Q: The target is 2-iminobutanoate/2-iminopropanoate deaminase: MPIQRLQTNARMSQAVIANGFIFLAGQVASDTTADVAGQTAQIVAKIDALLKEAGSDKTRIVQATIWLADHKTFAEMNTVWDAWVPEGHAPARACVESALAFPPYTVEIGIIAAV

The starting nanobody, numbered sequentially along its chain, is: EVQLQASGGGLVQAGGSLRLSCAASGRTSDNHVMAWFRQAPGKEREFVTAILLIMDTTSYTDSVKGRFTISRDNAKNTVYLEMNSLKPEDTAVYYCATARFNRGLDPRREDNYDYWGQGTQVTVSS

This is the structural model for those sequences.
């Protein structure tokens, strides 16, 4: 029954655990001076840390949504993503272009994982 | 309304370090971007760095990357600029600025900032 929230401030939680699933807030880079690959690397490291805090790991990811500020950076983002995804455990993934809430962001990734 | 007080400037030799502070009074929240800009003599004011407070996301201009670090003190409504490996080219009046964060705000554009502190002079001698 209980919904568990991790790293919560007045606007949002970085992770919400409910009914056997973990819902991550859209993850973005902490240092946006990095290029697309660098921002993606920061994001997947954050996902690893949040899933670990929630008692899970990246082999348990069921769904991923990737927003790119510029769709032409798809290959650069995938270079990092493909190296990070565990063999045999690729999630259901969507990757689309969208303006992001803060223009220096080039990538944002949303994650749903199983506990 | 926000009032900003920038401080910490001074004279330093090349290779030295300084720490600037920008204290905000009035209503600021995690829903703000805080930035540093600088203006060298005879030049236009240029972006140095910004931090999006709700996410602690930072952005830096290329010329200061790896040498300058922006940070904040959550409790004191204050933003810092740690400047290391200073060069004569860093000589400028440094200004802090803030704006309410909204979608589409590019922190690197000075036109997007609503409130500006008075500058603090940084002079780097060769």
């Amino acid at each position: 029954m209980p919904i568990q929230r991790l790293q919560t401030n007045a606007r949002m939680s970085q992770a919400v655990i409910a009914n056997g699933f973990i819902f991550l807030a859209g993850q973005v880079a902490s240092d946006t001076t990095a290029d697309v690959a660098g921002q993606t690397a920061q994001i997947v490291a954050k996902i690893d840390a949040l899933l670990k805090e929630a008692g899970s790991d990246k082999t348990r990811i069921v769904q991923a949504t990737i927003w790119l500020a510029d769709h032409k950076t798809f290959a650069e983002m995938n270079t990092v993503w493909d190296a990070w995804v565990p063999e045999g455990h690729a999630p259901a993934r969507a990757c689309v272009e969208s303006a992001l809430a803060f223009p220096p962001y080039t990538v944002e990734i949303g994650i749903i994982a199983a506990v | 309304e926000v009032q900003l007080q920038a401080s910490g400037g001074g004279l330093v030799q090349a290779g030295g370090s300084l720490r600037l502070s920008c204290a905000a009074s009035g209503r600021t929240s995690d829903n703000h971007v805080m930035a540093w800009f600088r203006q060298a003599p005879g030049k236009e004011r240029e972006f140095v760095t910004a931090i999006l407070l709700i996410m602690d996301t930072t952005s830096y201009t290329d010329s200061v990357k790896g040498r300058f670090t922006i940070s904040r003190d959550n409790a004191k409504n204050t933003v810092y600029l740690e400047m290391n490996s200073l060069k004569p080219e860093d000589t400028a009046v440094y200004y802090c600025a803030t704006a309410r964060f909204n979608r589409g705000l590019d922190p690197r554009r000075e036109d997007n900032y609503d409130y500006w502190g008075q500058g603090t002079q940084v002079t780097v001698s060769s």

A: All structures and outcomes here are computed predictions about the interface, not measurements.

Q: The first design swaps the binder's valine 33 to glycine in CDR1 and leucine 52 to phenylalanine in CDR2. Leu52 rests against the target's Phe102, which Val33 only grazes. What happens?

A: The predicted effect is strongly negative, and no reliable binding pose emerges. A ring at 52 may crowd the target's Phe102, or glycine may loosen CDR1; the two cannot be separated here.

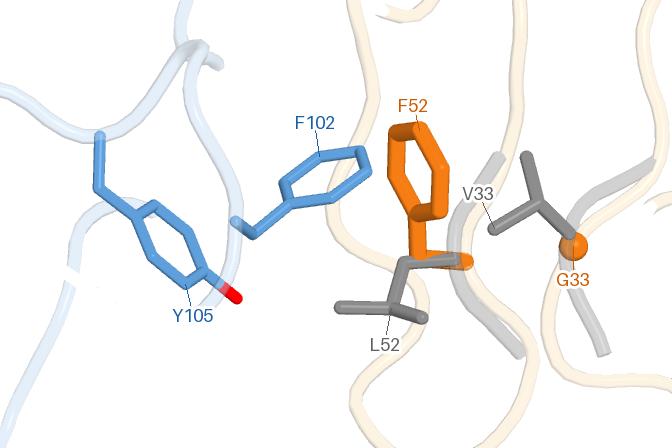
Leucine 52 to phenylalanine and valine 33 to glycine near the target's Phe102 and Tyr105, with old side chains gray, new ones orange and target residues blue. Dashes in these pictures mark polar contacts in a single prediction; the description keeps to bonds found in a majority of the models.

Q: What about isoleucine 54 to phenylalanine with threonine 58 to isoleucine, both in CDR2? Ile54 contacts the target's Arg11, while Thr58 hydrogen-bonds to its Ser30 and Thr32.

A: This pair is superior by the score and becomes the incumbent. Phe54 reaches the target's Met12 as well as Arg11, though the binder's Met55 lets go of Met12. Ile58 gives up one bond to Ser30 but keeps the backbone pairing with both residues. Broader nonpolar contact may explain the gain, but neither swap is tested alone.

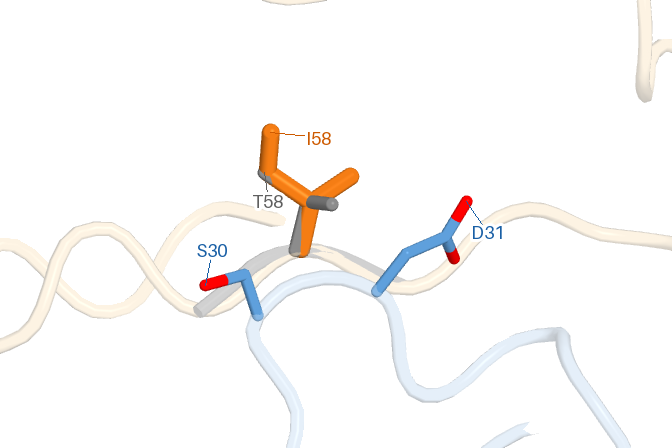
Threonine 58 to isoleucine beside the target's Ser30 and Asp31.

Q: And leucine 52 to aspartate, where the leucine lies against the target's Phe102?

A: The calculation heavily disfavors it and finds no trustworthy pose. Aspartate probably buries a charge against an aromatic ring that suits a hydrocarbon neighbor.

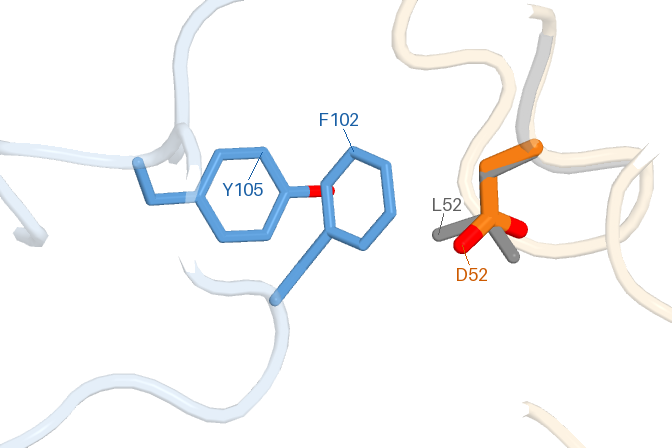
Leucine 52 to aspartate near the target's Phe102 and Tyr105.

Q: Take threonine 57 to serine, isoleucine 58 to serine and, in CDR3, glycine 104 to lysine. Thr57 touches the target's Phe102 and hydrogen-bonds to its Tyr105, Ile58 pairs with its backbone, and Gly104 brushes its Ala101 and Pro103.

A: The design is far inferior by the score, with no dependable pose. Lysine may not fit where glycine sits, or serine at 58 may support the backbone pairing less well, but no single swap can be blamed.

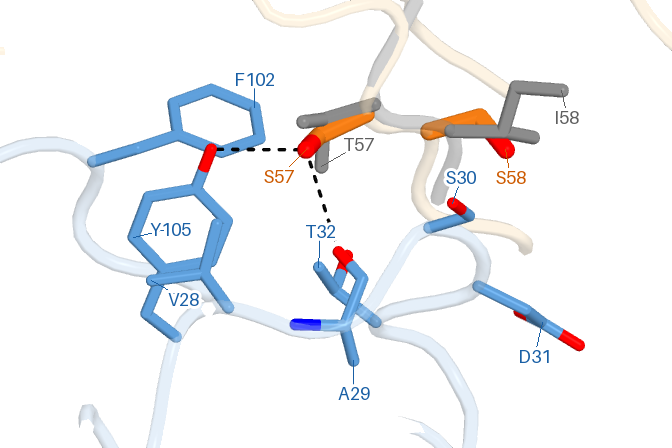
Threonine 57 and isoleucine 58 to serine, with the target's Val28 through Thr32, Phe102 and Tyr105.

Q: Arg103 in CDR3 has no lasting contact with the target. How does arginine 103 to tyrosine fare?

A: The predicted effect is positive, making this the incumbent. Tyr103 settles against the target's Ala101, and the binder's Gly104 gains a backbone-to-backbone hydrogen bond with that same alanine. The ring likely suits this nonpolar patch better than a flexible, charged chain.

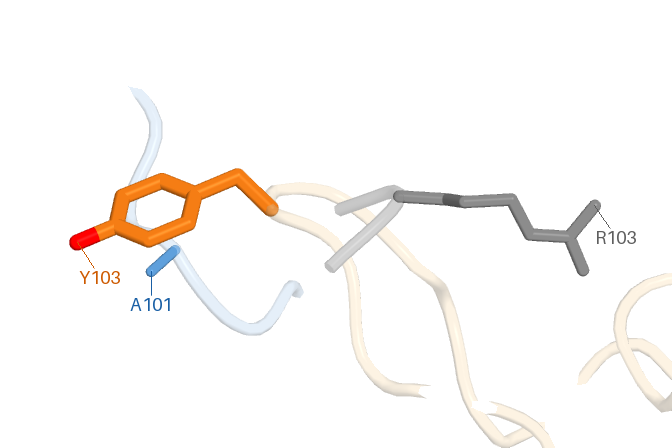
Arginine 103 to tyrosine beside the target's Ala101.

Q: Also in CDR3, Asp106 sits against the target's Pro103. What does aspartate 106 to histidine do?

A: It is strongly disfavored by the calculation, which cannot place the binder with confidence. That one contact does not explain so large a loss; perhaps aspartate's small size or charge helps shape CDR3.

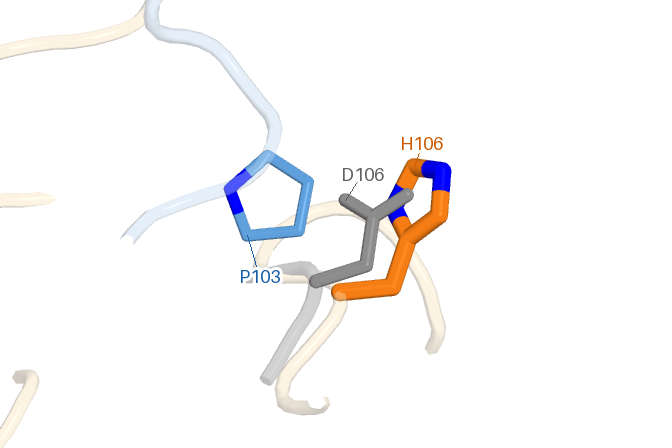
Aspartate 106 to histidine beside the target's Pro103.

Q: Suppose threonine 57 to serine comes alone. Thr57 here touches the target's Thr32, Phe102 and Tyr105, with a hydrogen bond to the last.

A: The calculation favors it, and it is carried forward. Ser57 loses the Thr32 contact, keeps the others and adds a hydrogen bond to the backbone of the target's Ala29. The binder's Ser59 also meets the target's Pro104. Shedding a methyl may let the hydroxyl sit better, which suggests the earlier triple suffered from its other swaps.

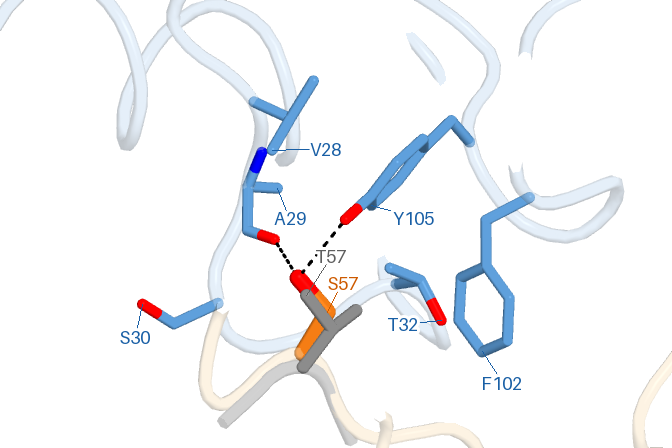
Threonine 57 to serine among the target's Ala29, Thr32, Phe102 and Tyr105.

Q: Next are serine 29 to aspartate in CDR1, phenylalanine 54 to tyrosine and aspartate 56 to glycine. Ser29 has no regular target contact, Phe54 lies on the target's Arg11 and Met12, and Asp56 skims its Ser30.

A: Together they are superior by the score and form the new incumbent. Tyr54 keeps both contacts, and its backbone hydrogen-bonds to the target's Asn9. The binder's Asn31 now also packs against Arg11. Asp29 and Gly56 engage the target no more than their predecessors. CDR2 may be seated better, though the credit belongs to the set.

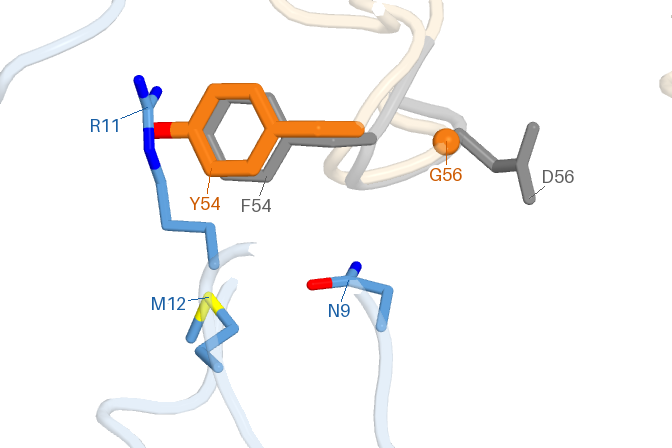
Phenylalanine 54 to tyrosine and aspartate 56 to glycine, with the target's Asn9, Arg11 and Met12.

Q: The binder's Phe101, in CDR3, presses on the target's Ala101 and Phe102. What about phenylalanine 101 to leucine?

A: The predicted effect is large and negative. Leu101 retains Ala101 but misses the target's Phe102. Although the binder's Pro107 gains the target's Pro103, contacts with its Asn9, Arg11 and Met12 are lost elsewhere. The phenyl ring seems to anchor the wider interface.

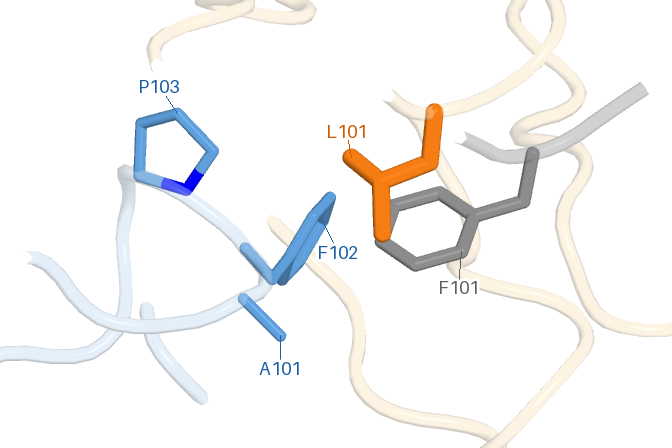
Phenylalanine 101 to leucine beside the target's Ala101, Phe102 and Pro103.

Q: And phenylalanine 101 to tyrosine, against those same two target residues?

A: By the score it is much inferior. Tyr101 still contacts the target's Phe102 and hydrogen-bonds to the backbone there and at Ala101, but no longer packs on the alanine. Contacts with the target's Asn9, Arg11 and Leu100 also go. Accommodating the hydroxyl probably disturbs a close nonpolar fit, costing more than the new bonds return.

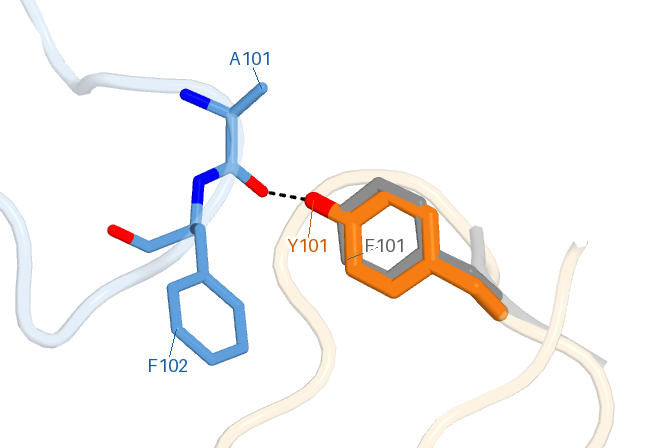
Phenylalanine 101 to tyrosine beside the target's Ala101 and Phe102.

Q: Consider serine 57 to aspartate, isoleucine 58 to tyrosine and phenylalanine 101 to aspartate. The old residues hold, respectively, the target's Ala29, Phe102 and Tyr105; its Ser30 and Thr32; and its Ala101 and Phe102.

A: The calculation sharply disfavors this design. The binder shifts, leaving Asp57 just grazing the target's Val28, Ser30 and Lys46, and Tyr58 and Asp101 without stable partners. Hydrogen bonds to the target's Asn9 and Arg11 vanish too. Two charges beside its Phe102 are a plausible cause, though the tyrosine may contribute.

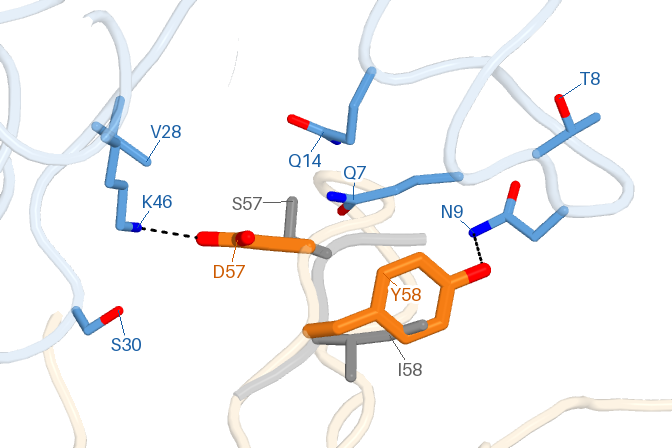
Serine 57 to aspartate and isoleucine 58 to tyrosine, with target residues including Val28, Ser30 and Lys46.

Q: The binder's Asn102, in CDR3, only brushes the target's Ala101. How does asparagine 102 to aspartate compare?

A: The predicted effect is essentially neutral, so the incumbent stays. Asp102 makes the same glancing contact, probably too peripheral for its charge to matter.

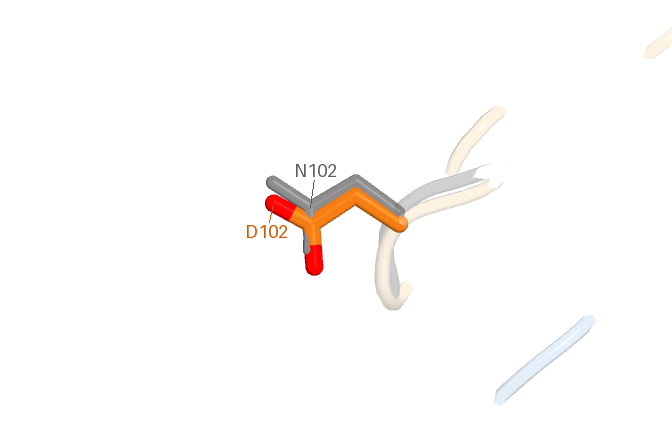
Asparagine 102 to aspartate, with no target residue near enough to be drawn.

Q: What of leucine 52 to tryptophan with isoleucine 58 to serine? Leu52 meets the target's Phe102, and Ile58 pairs with its Ser30 and Thr32.

A: The pair is far inferior by the score. Trp52 spreads over the target's Ala101, Phe102 and Tyr105, Ser58 keeps the pairing and adds a bond to Ser30, and the binder's Tyr60 reaches the target's Asp31. Yet the hydrogen bonds to its Asn9 and Arg11 are lost. The bulky ring may pry that edge away, though serine's part is unresolved.

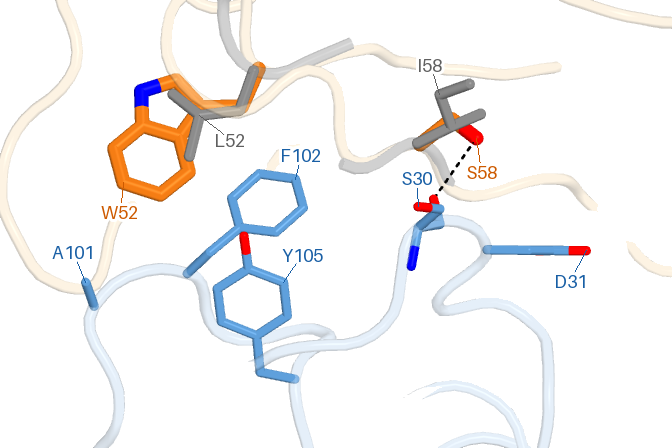
Leucine 52 to tryptophan and isoleucine 58 to serine, with the target's Ser30, Asp31, Ala101, Phe102 and Tyr105.

Q: How about glycine 56 to asparagine, phenylalanine 101 to isoleucine and aspartate 106 to serine? Gly56 skims the target's Ser30, Phe101 rests on its Ala101 and Phe102, and Asp106 meets its Pro103.

A: The predicted effect is severely negative, with no credible pose. Positions 101 and 106 are each sensitive to single swaps, so either could be responsible, and 56 cannot be excluded.

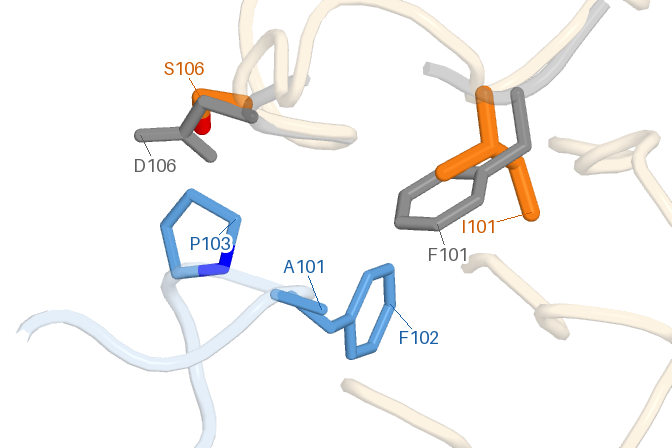
Phenylalanine 101 to isoleucine and aspartate 106 to serine, with the target's Ala101, Phe102 and Pro103.

Q: In the incumbent, Tyr103 covers the target's Ala99, Leu100 and Ala101 and hydrogen-bonds to the Ala99 backbone. What does tyrosine 103 to phenylalanine give?

A: It is favored by the calculation and is kept. Phe103 covers the same three residues without the hydrogen bond. The ring appears to be what matters, and the hydroxyl may not repay the cost of leaving water.

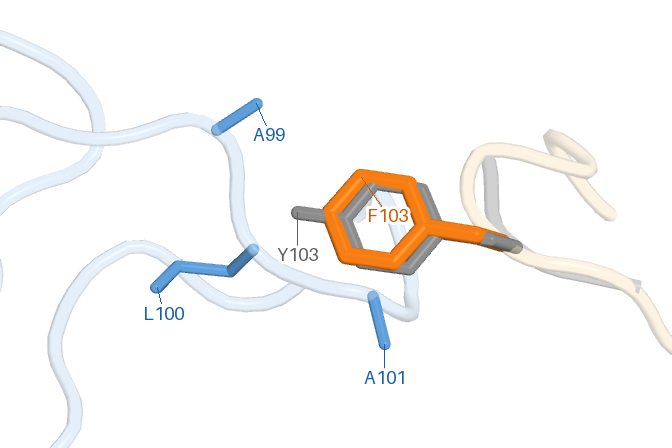
Tyrosine 103 to phenylalanine against the target's Ala99, Leu100 and Ala101.

Q: Which design is best overall?

A: That last one, which is far superior to the start by the score and has a confidently predicted interface. It carries Asp29, Tyr54, Gly56, Ser57, Ile58 and Phe103: EVQLQASGGGLVQAGGSLRLSCAASGRTDDNHVMAWFRQAPGKEREFVTAILLYMGSISYTDSVKGRFTISRDNAKNTVYLEMNSLKPEDTAVYYCATARFNFGLDPRREDNYDYWGQGTQVTVSS

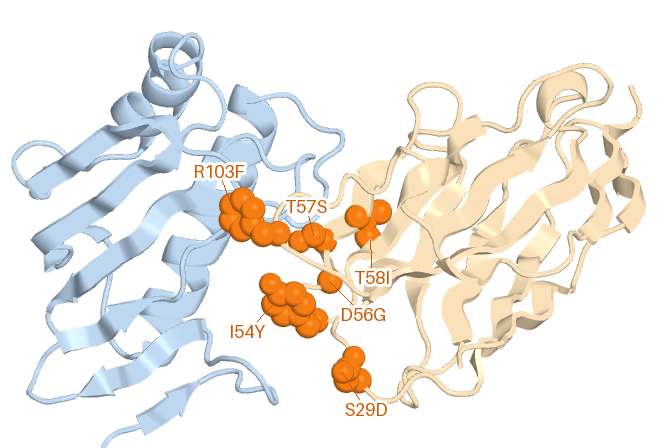
The final complex, with the target pale blue, the binder pale orange and side chains that differ from the start as orange spheres.

Q: What does this target want from a binder?

A: The predictions favor a close, largely nonpolar fit around the target's loop from Ala99 to Tyr105. On the binder, that means leucine at 52 and phenylalanine at 101 against the target's Phe102, and phenylalanine at 103 over its Ala99 to Ala101. Serine at binder position 57 supplies a small hydroxyl for the target's Tyr105, and Asp106 is best retained beside its Pro103.

They also favor keeping the backbone bonds from the binder's Ile58 to the target's Ser30 and Thr32, and from the binder's Gly104 to the target's Ala101. An aromatic ring at binder position 54, together with Asn31, holds the target's patch around Arg11, although the swaps at 54 and 58 are only tested in combinations.

They disfavor charge at binder position 52 and probably extra bulk there, leucine or tyrosine at 101, and histidine at 106. Added hydrogen bonds or contacts are not worth pursuing when they loosen the modelled hold elsewhere.